Side-chain replacements in a nanobody modelled against a Desulfosarcina cache domain-containing protein

The target is a cache domain-containing protein from Desulfosarcina, and the sequence used here may represent a single domain of it.

Target sequence: MKSKGIDTAIKEISSQNNRFVWNDGVSYVFLMNMDCRMLAHPIHPEMTKSNGLLETKDVNGKPMFVDFINAAKKGKGWVKYDWTVPGKDVSKPKHTFIYRVPDTNYFVGAGFYVMAPGEFY

The binder is a nanobody (VHH) of 126 residues. Both chains are numbered sequentially, so binder positions do not follow an antibody numbering scheme.

Starting binder: EVQLLESGGGLVQAGDSLRLSCAASGRISSRYSFGWFRQAPGKEREFVAAISGLYGILYYADSVKGRFTISRDNAKNTVYLQMNSLKPEDTAIYYCAADSRYSLGSPELEEKYDYWGQGTQVTVSS

Folding the sequences together gives this model.
């Protein structure tokens, strides 16, 4: 995304429209930069104010945002970690696909929870 | 009902470290967000650091990033503020705050937090 396109992407992702949020808010796209700053998050926009993501860890101590950066450096990749399900108070295994936007220092992520057979959100 | 009690304040010299503790009691949840605020004499209370309850996301004021670390120990219901490389400008009363409502408000805003401690004094001499 070019700089003008990044402002548009931030607005679209932050608006919580159906294009970037689905599955009753459990699935969504977020936008970050290579300095490990959240630029847009449709469920938790307050994360755009965090300067502590590199130090943030999941319930198992996994530094998932460091892992996002490493995947983005390779261009793309999957990252596994535990994350609280939106609208619930339970943390579950999540697989997030990271994709670096070509010719920019930005990347997007979209995550999917791993469920046991019969488990539903 | 939540009660918050800060401790660990004191008089130190510039460059020293201190660790503040905020002991939470009552109906405590690991999902509560916690924040540290400070108020210097003659100034408005300002945000220092926060840890969100839902995801453990860390937030710092720019003036303390790299020097201060917020953490929590859910087994002890205690939130910590490790303060390294202290400066005279860090002199203030430090307050612990908790959000029991799971609000989505910005962590740096006092309105997010519905419980507050009485504060502990930190004085940094030059």
């Amino acid at each position: 995304m070019k700089s003008k396109g990044i402002d548009t992407a931030i607005k679209e992702i932050s608006s919580q429209n159906n294009r970037f949020v689905w599955n009753d808010g459990v699935s969504y796209v977020f936008l970050m930069n290579m300095d490990c700053r959240m630029l847009a998050h449709p469920i938790h926009p307050e994360m755009t104010k965090s300067n502590g993501l590199l130090e943030t860890k999941d319930v198992n101590g996994k530094p998932m945002f460091v892992d996002f950066i490493n995947a983005a450096k390779k261009g793309k990749g999957w990252v596994k970690y535990d994350w609280t399900v939106p609208g619930k108070d339970v943390s579950k295994p999540k697989h997030t696909f990271i994709y670096r936007v070509p010719d920019t220092n930005y990347f997007v992520g979209a995550g999917f929870y791993v469920m046991a057979p019969g488990e539903f959100y | 009902e939540v009660q918050l009690l800060e401790s660990g304040g004191g008089l130190v010299q510039a460059g020293d470290s201190l660790r503040l503790s905020c002991a939470a009691s009552g109906r405590i949840s690991s999902r509560y967000s916690f924040g540290w605020f400070r108020q210097a004499p003659g100034k408005e209370r300002e945000f220092v650091a926060a840890i969100s309850g839902l995801y453990g996301i860390l937030y710092y004021a720019d003036s303390v990033k790299g020097r201060f670390t917020i953490s929590r120990d859910n087994a002890k219901n205690t939130v910590y503020l490790q303060m390294n490389s202290l400066k005279p400008e860090d002199t203030a009363i430090y307050y612990c705050a908790a959000d029991s409502r799971y609000s989505l408000g910005s962590p740096e805003l006092e309105e997010k937090y519905d419980y507050w401690g009485q504060g502990t004094q930190v004085t940094v001499s030059s």

The site on the target comprises the helical residues E46, M47, K49, L53 and E55, the strand residues W83 and T84, and the loop residues H44, S50, N51, G52, T56, K57 and D89. Every structure and every statement about binding below is a prediction from a modelled interface, not a measurement.

In the starting model, the binder's CDR2 (L54, Y55, I57, L58 and Y59) lies across the site, with framework residues Y60 and K65 alongside. R31 of CDR1 pairs with target D89, while S106 and E108 of CDR3 meet target K49. Replacements always refer to the binder, and each variant is built on and compared with the working design, the best one up to that point.

1. Y55H+S106D is favored by the calculation. In CDR2, histidine keeps the tyrosine's contact with target H44, W83 and T84 and its hydrogen bond to the T84 backbone, but trades a hydrogen bond with H44 for one with W83. In CDR3, aspartate turns a hydrogen bond with target K49 into a salt bridge, a natural match for lysine's positive charge. Binder Y59 also gains contact with target E46. Either replacement could account for the gain, and both enter the working design.

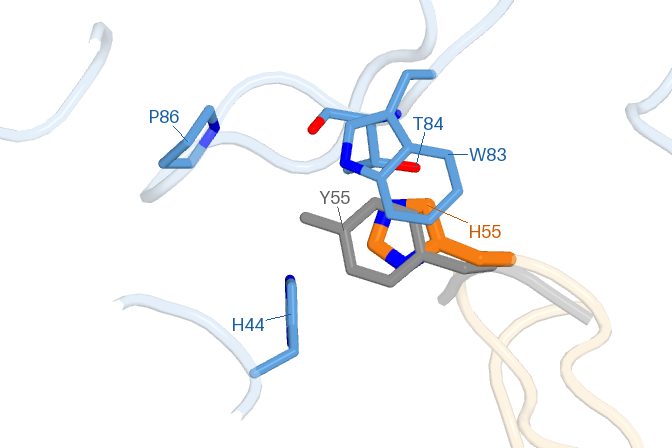
Y55H beside target H44, W83, T84 and P86, with the old side chain in gray, the new one in orange and target residues in blue. Dashes in these pictures mark polar contacts in a single prediction; the text goes by what most predictions agree on, which may be fewer bonds.

2. H55N+D99V outperforms the working design in silico. Asparagine gives up the contact with target H44 and the hydrogen bond to W83, yet still rests against W83 and T84 and adds a hydrogen bond with T84 to the existing backbone one. A compact amide plausibly suits this polar strand position. Nearby, binder L54 exchanges its backbone bond to T84 for contact with D89, and binder S103 bonds to E46 as Y59 leaves it. CDR3 position 99 has no stable target contact before or after, so any contribution is presumably indirect. Both replacements are kept.

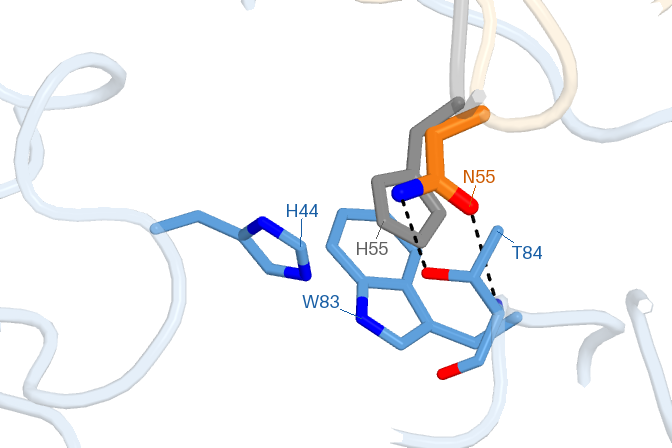
H55N with target H44, W83 and T84.

3. L54N+Y59H leaves predicted binding essentially unchanged. Where leucine leaned on target D89, asparagine hydrogen-bonds to it and touches T84. Histidine at 59 retains the tyrosine's contact with target S50 but loses K49. A small gain may offset a small loss, or neither change may matter much. The working design stays as it is.

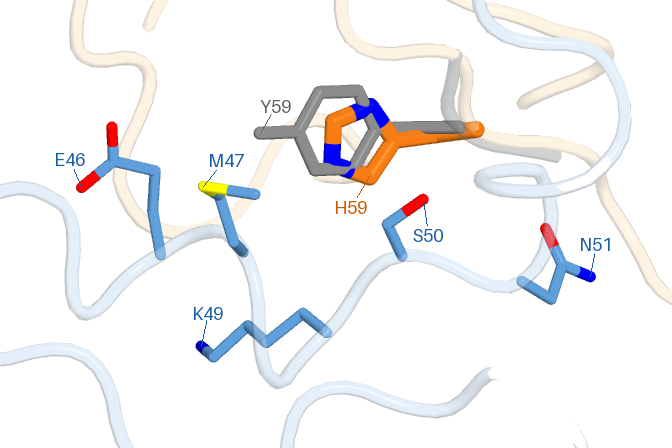
Y59H with target E46, M47, K49, S50 and N51.

4. I57Y+G105Y is predicted to bind far more weakly. Isoleucine 57 occupies a hydrophobic patch formed by target M47, L53, F65 and W83. Tyrosine keeps M47 and W83 but leaves L53 and F65 for the more polar H44 and E46. In CDR3, a glycine that only grazed target E46 and K49 becomes a ring against P45 and E46. The D106 salt bridge to K49 and the backbone bond from binder L58 to T56 both disappear, suggesting that the added bulk displaces useful neighbors.

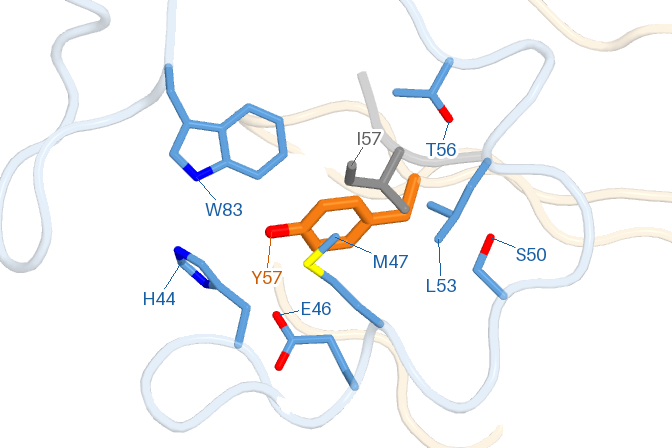
I57Y among target H44, E46, M47, L53 and W83.

5. The calculation disfavors L54F+Y102F. Phenylalanine 54 leaves target D89 and settles against H44, M47, W83 and T84, while CDR3 position 102 touches T84 and D89 with or without its hydroxyl. Binder L58 loses both its contact and its backbone hydrogen bond with target T56. The new ring may therefore gain its contacts at the expense of the way CDR2 sits.

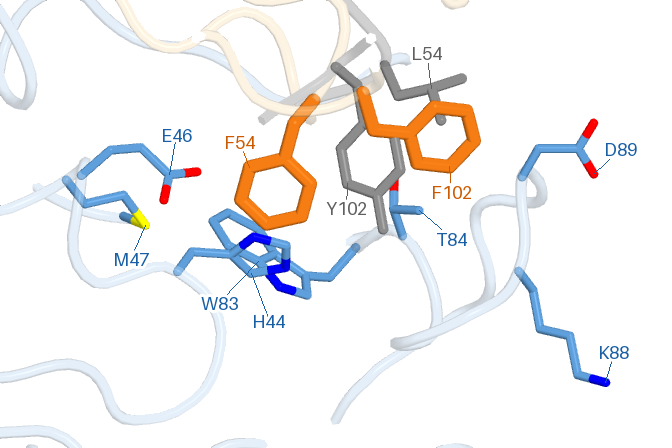
L54F and Y102F near target H44, M47, W83, T84 and D89, with the old binder laid onto the new pose.

6. L54R+N55W underperforms by a wide margin in silico. It puts large side chains at adjacent CDR2 positions, replacing the leucine beside target D89 and the asparagine bonded to T84. The model finds no reliable placement for this variant, so new contacts cannot explain the result. Crowding is a possible cause.

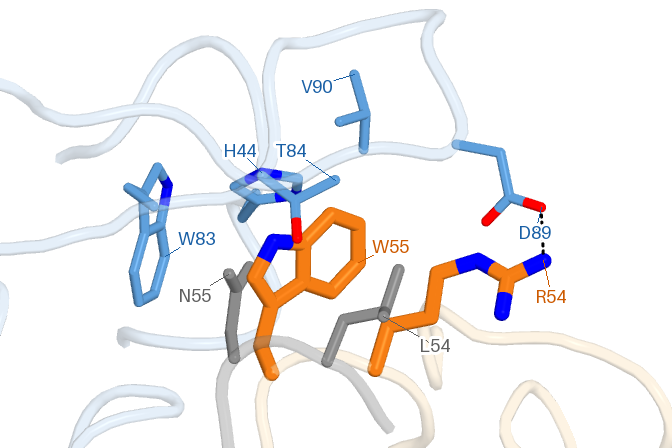
N55W and L54R with target H44, W83, T84 and D89.

7. S103A+G105S is predicted to bind more tightly. Alanine gives up the serine's hydrogen bond to target E46 and simply rests against it. Position 105, previously in only glancing contact, now forms a backbone hydrogen bond with target K49, and binder Y59 gains a hydrogen bond to the E46 backbone. These small residues may let CDR3 and Y59 settle more closely on the helix, although their contributions cannot be separated. Both join the working design.

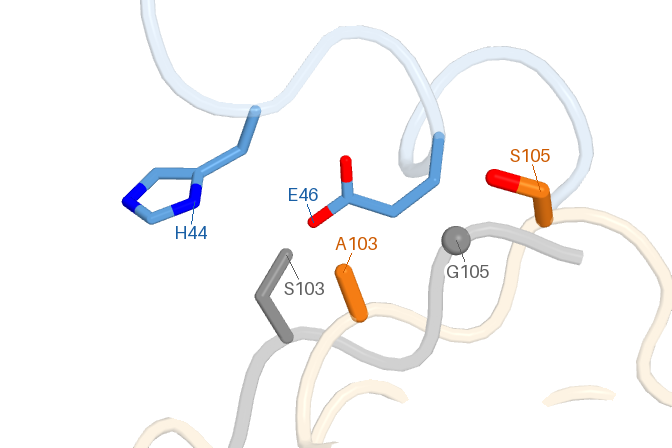
G105S and S103A near target H44 and E46.

8. N55W+A103K is strongly disfavored by the calculation. Tryptophan spreads over target H44, W83 and T84 and retains the bond to the T84 backbone, but loses asparagine's additional hydrogen bond with that residue. Lysine 103 touches target E46 and bonds to the I43 backbone without forming a salt bridge, and Y59 loses its bond to E46. The larger side chains seem not to make up for the polar contacts lost.

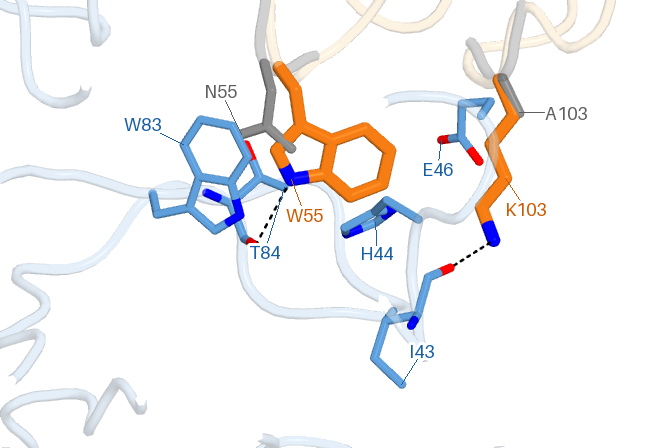
N55W and A103K with target I43, H44, E46, W83 and T84.

9. For N55G+I57P, predicted binding is much weaker. Glycine loses the hydrogen bonding to target T84 and merely brushes W83 and residues around K57. Proline touches the same target M47, L53 and W83 as isoleucine does in the working design. Binder Y59 and A103 both lose their contacts with E46. A flexible glycine so close to a constrained proline may reshape CDR2, compounding the loss of the amide.

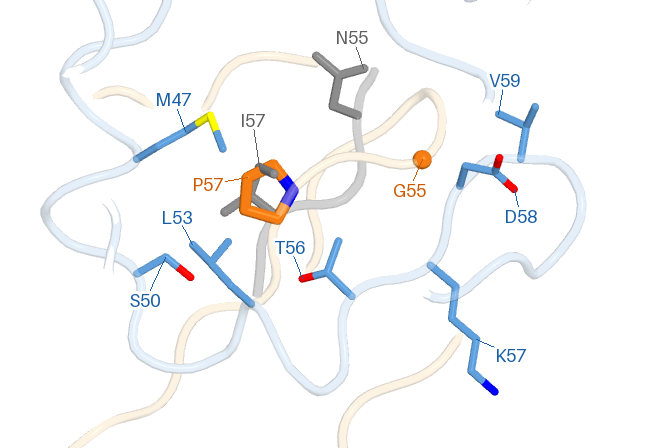
I57P and N55G with target M47, L53, T56, K57 and D58.

10. R31N+Y59V underperforms severely in silico. In CDR1, the short, neutral asparagine cannot reproduce arginine's salt bridge and scarcely reaches target D89. Valine 59 keeps contact with target S50 but loses K49 and the hydrogen bond to the E46 backbone, for which it has no hydroxyl. Binder Y60 also parts from G52, and A103 from E46. Losses on separate sides of the site probably add together.

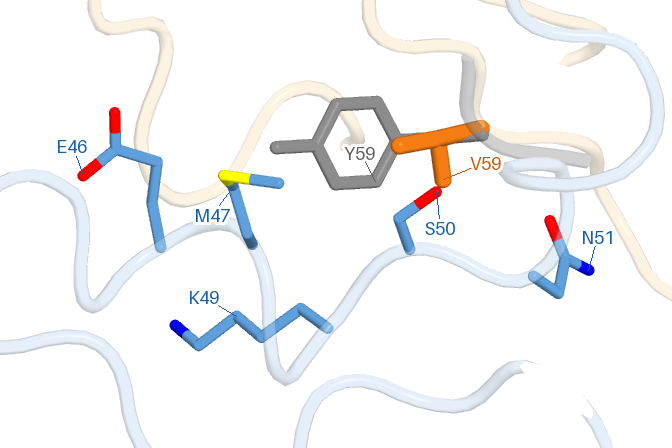
Y59V with target E46, M47, K49, S50 and N51.

11. The calculation heavily disfavors I57M+L58G. Methionine remains in the hydrophobic patch, keeping target M47 and W83 and exchanging L53 for T56 and F65. Glycine 58 preserves the backbone bonds to target S50 and G52, but loses the one to T56 along with leucine's packing against G52, E55 and T56. Y59 again loses its bond to E46. The leucine side chain may both cover this surface and steady the backbone, though the more flexible methionine could share responsibility.

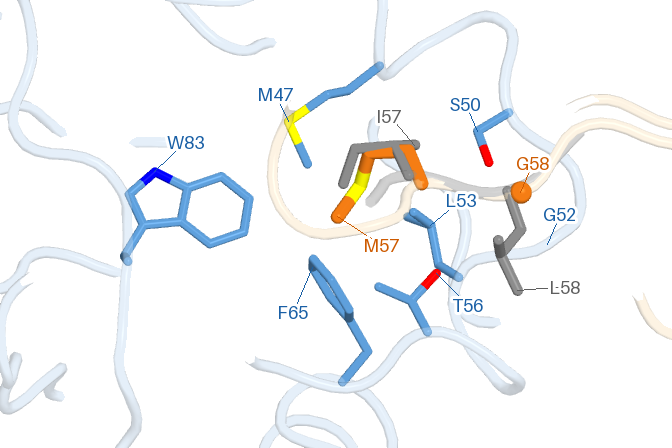
I57M and L58G with target M47, G52, L53, T56, F65 and W83.

12. R31K+N55S is expected to bind far more weakly. Lysine preserves the salt bridge with target D89. Serine still touches W83 and hydrogen-bonds to T84, but misses the T84 backbone, perhaps because it is shorter than asparagine. Binder Y59 and A103 lose E46, while binder E108 regains a salt bridge with K49. These modest changes only partly explain so large a drop.

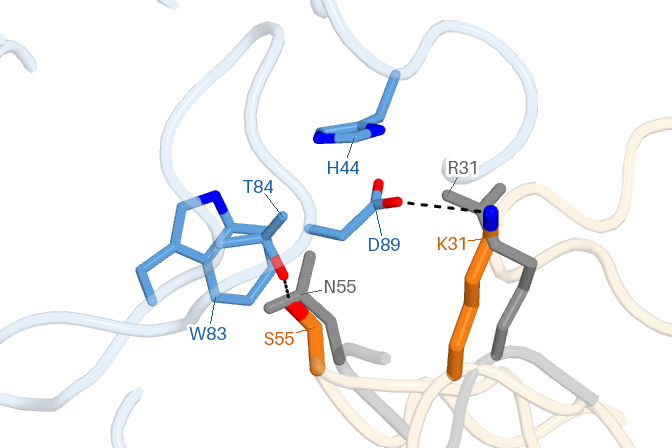
N55S and R31K with target H44, W83, T84 and D89.

13. L54P+S105K underperforms in the calculation. Proline shifts the contact at position 54 from target D89 to T84. Lysine 105 loses the backbone hydrogen bond to target K49 and only skims E46, despite their opposite charges. A positive side chain close to K49 may be unwelcome, and a renewed salt bridge from binder E108 to K49 does not offset the changes.

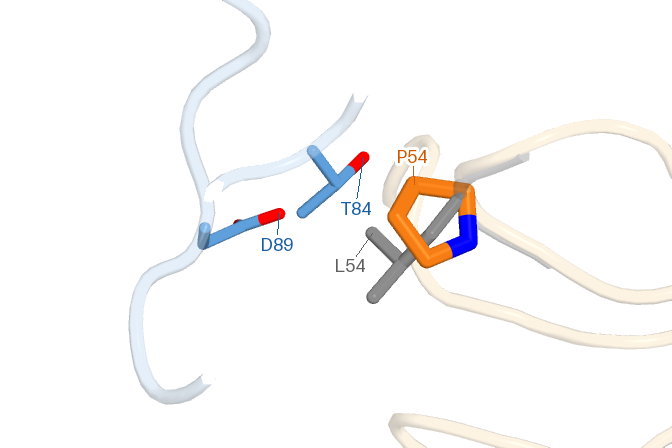
L54P with target T84 and D89.

14. R31N+L54I is predicted to bind more weakly. This time asparagine 31 hydrogen-bonds to target D89, though the charge pairing is still lost. Isoleucine 54 keeps D89 and adds T84, and binder Y102 gains contact with H44 and T84, but Y59 and A103 lose their hold on E46. The missing salt bridge and the loosened helix contact are plausible causes.

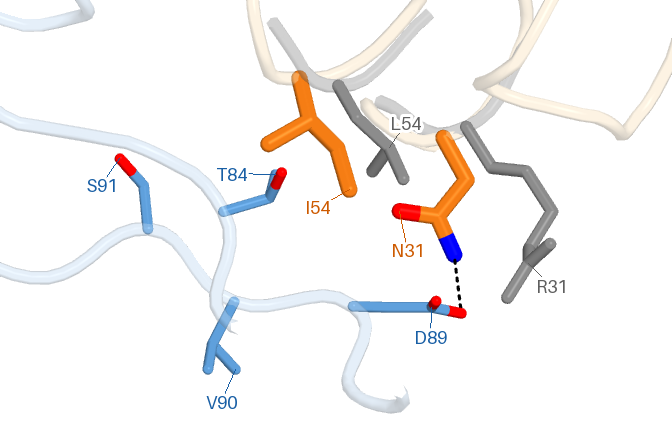
L54I and R31N with target T84, D89, V90 and S91.

15. L54I+Y59L is disfavored by a large margin in silico. Isoleucine again touches target T84 and D89. Leucine 59 retains K49 but loses S50 and the hydrogen bond to the E46 backbone. The disturbance extends to binder L58, which loses its backbone bonds to G52 and T56, and to Y60, which leaves G52. R31N and L54I each fare worse alongside an aliphatic residue at 59 than they do together, which suggests that the tyrosine helps seat this stretch of CDR2.

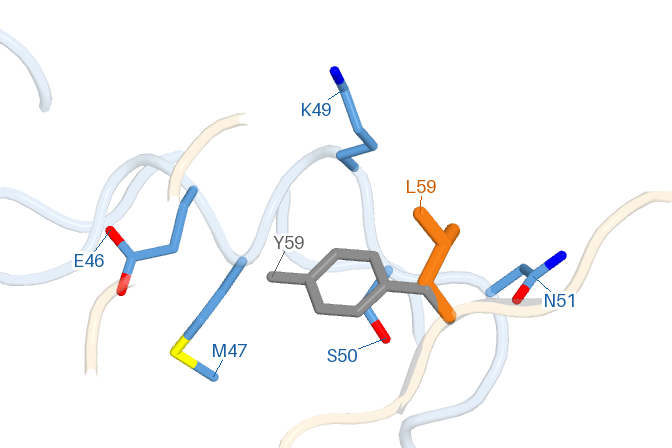
Y59L with target E46, M47, K49, S50 and N51.

The best design overall is variant 7, which differs from the start by Y55N+D99V+S103A+G105S+S106D. It is predicted to bind far more tightly than the starting nanobody, and its interface is modelled with confidence.

Final binder: EVQLLESGGGLVQAGDSLRLSCAASGRISSRYSFGWFRQAPGKEREFVAAISGLNGILYYADSVKGRFTISRDNAKNTVYLQMNSLKPEDTAIYYCAAVSRYALSDPELEEKYDYWGQGTQVTVSS

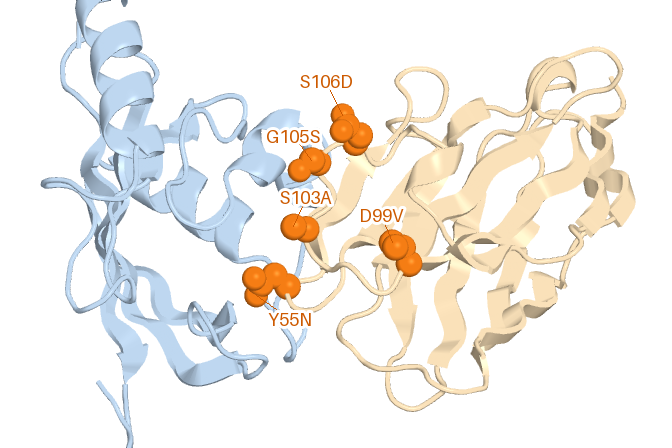
The whole final complex, with the target in pale blue, the binder in pale orange and the side chains that differ from the start as orange spheres.

Because replacements come in pairs, the preferences at single positions are inferences. The predictions favor an interface carried by CDR2: asparagine at 55 to hydrogen-bond with target T84, isoleucine at 57 against M47, L53 and W83, leucine at 58 along the segment from S50 to T56, and tyrosine at 59 against E46, K49 and S50. Histidine at 59 and asparagine at 54 are tolerated together in an earlier design, but leucine at 54 is not bettered. Around this core, the favored design places opposite charges on the target's charged residues, with binder R31 on D89, K65 on E55 and D106 on K49, and keeps small residues at 103 and 105 beside the helix. The predictions argue against variants with tryptophan, glycine or serine at 55, aliphatic residues at 59, bulky or positive side chains at 103 and 105, or replacements of R31, I57 or L58.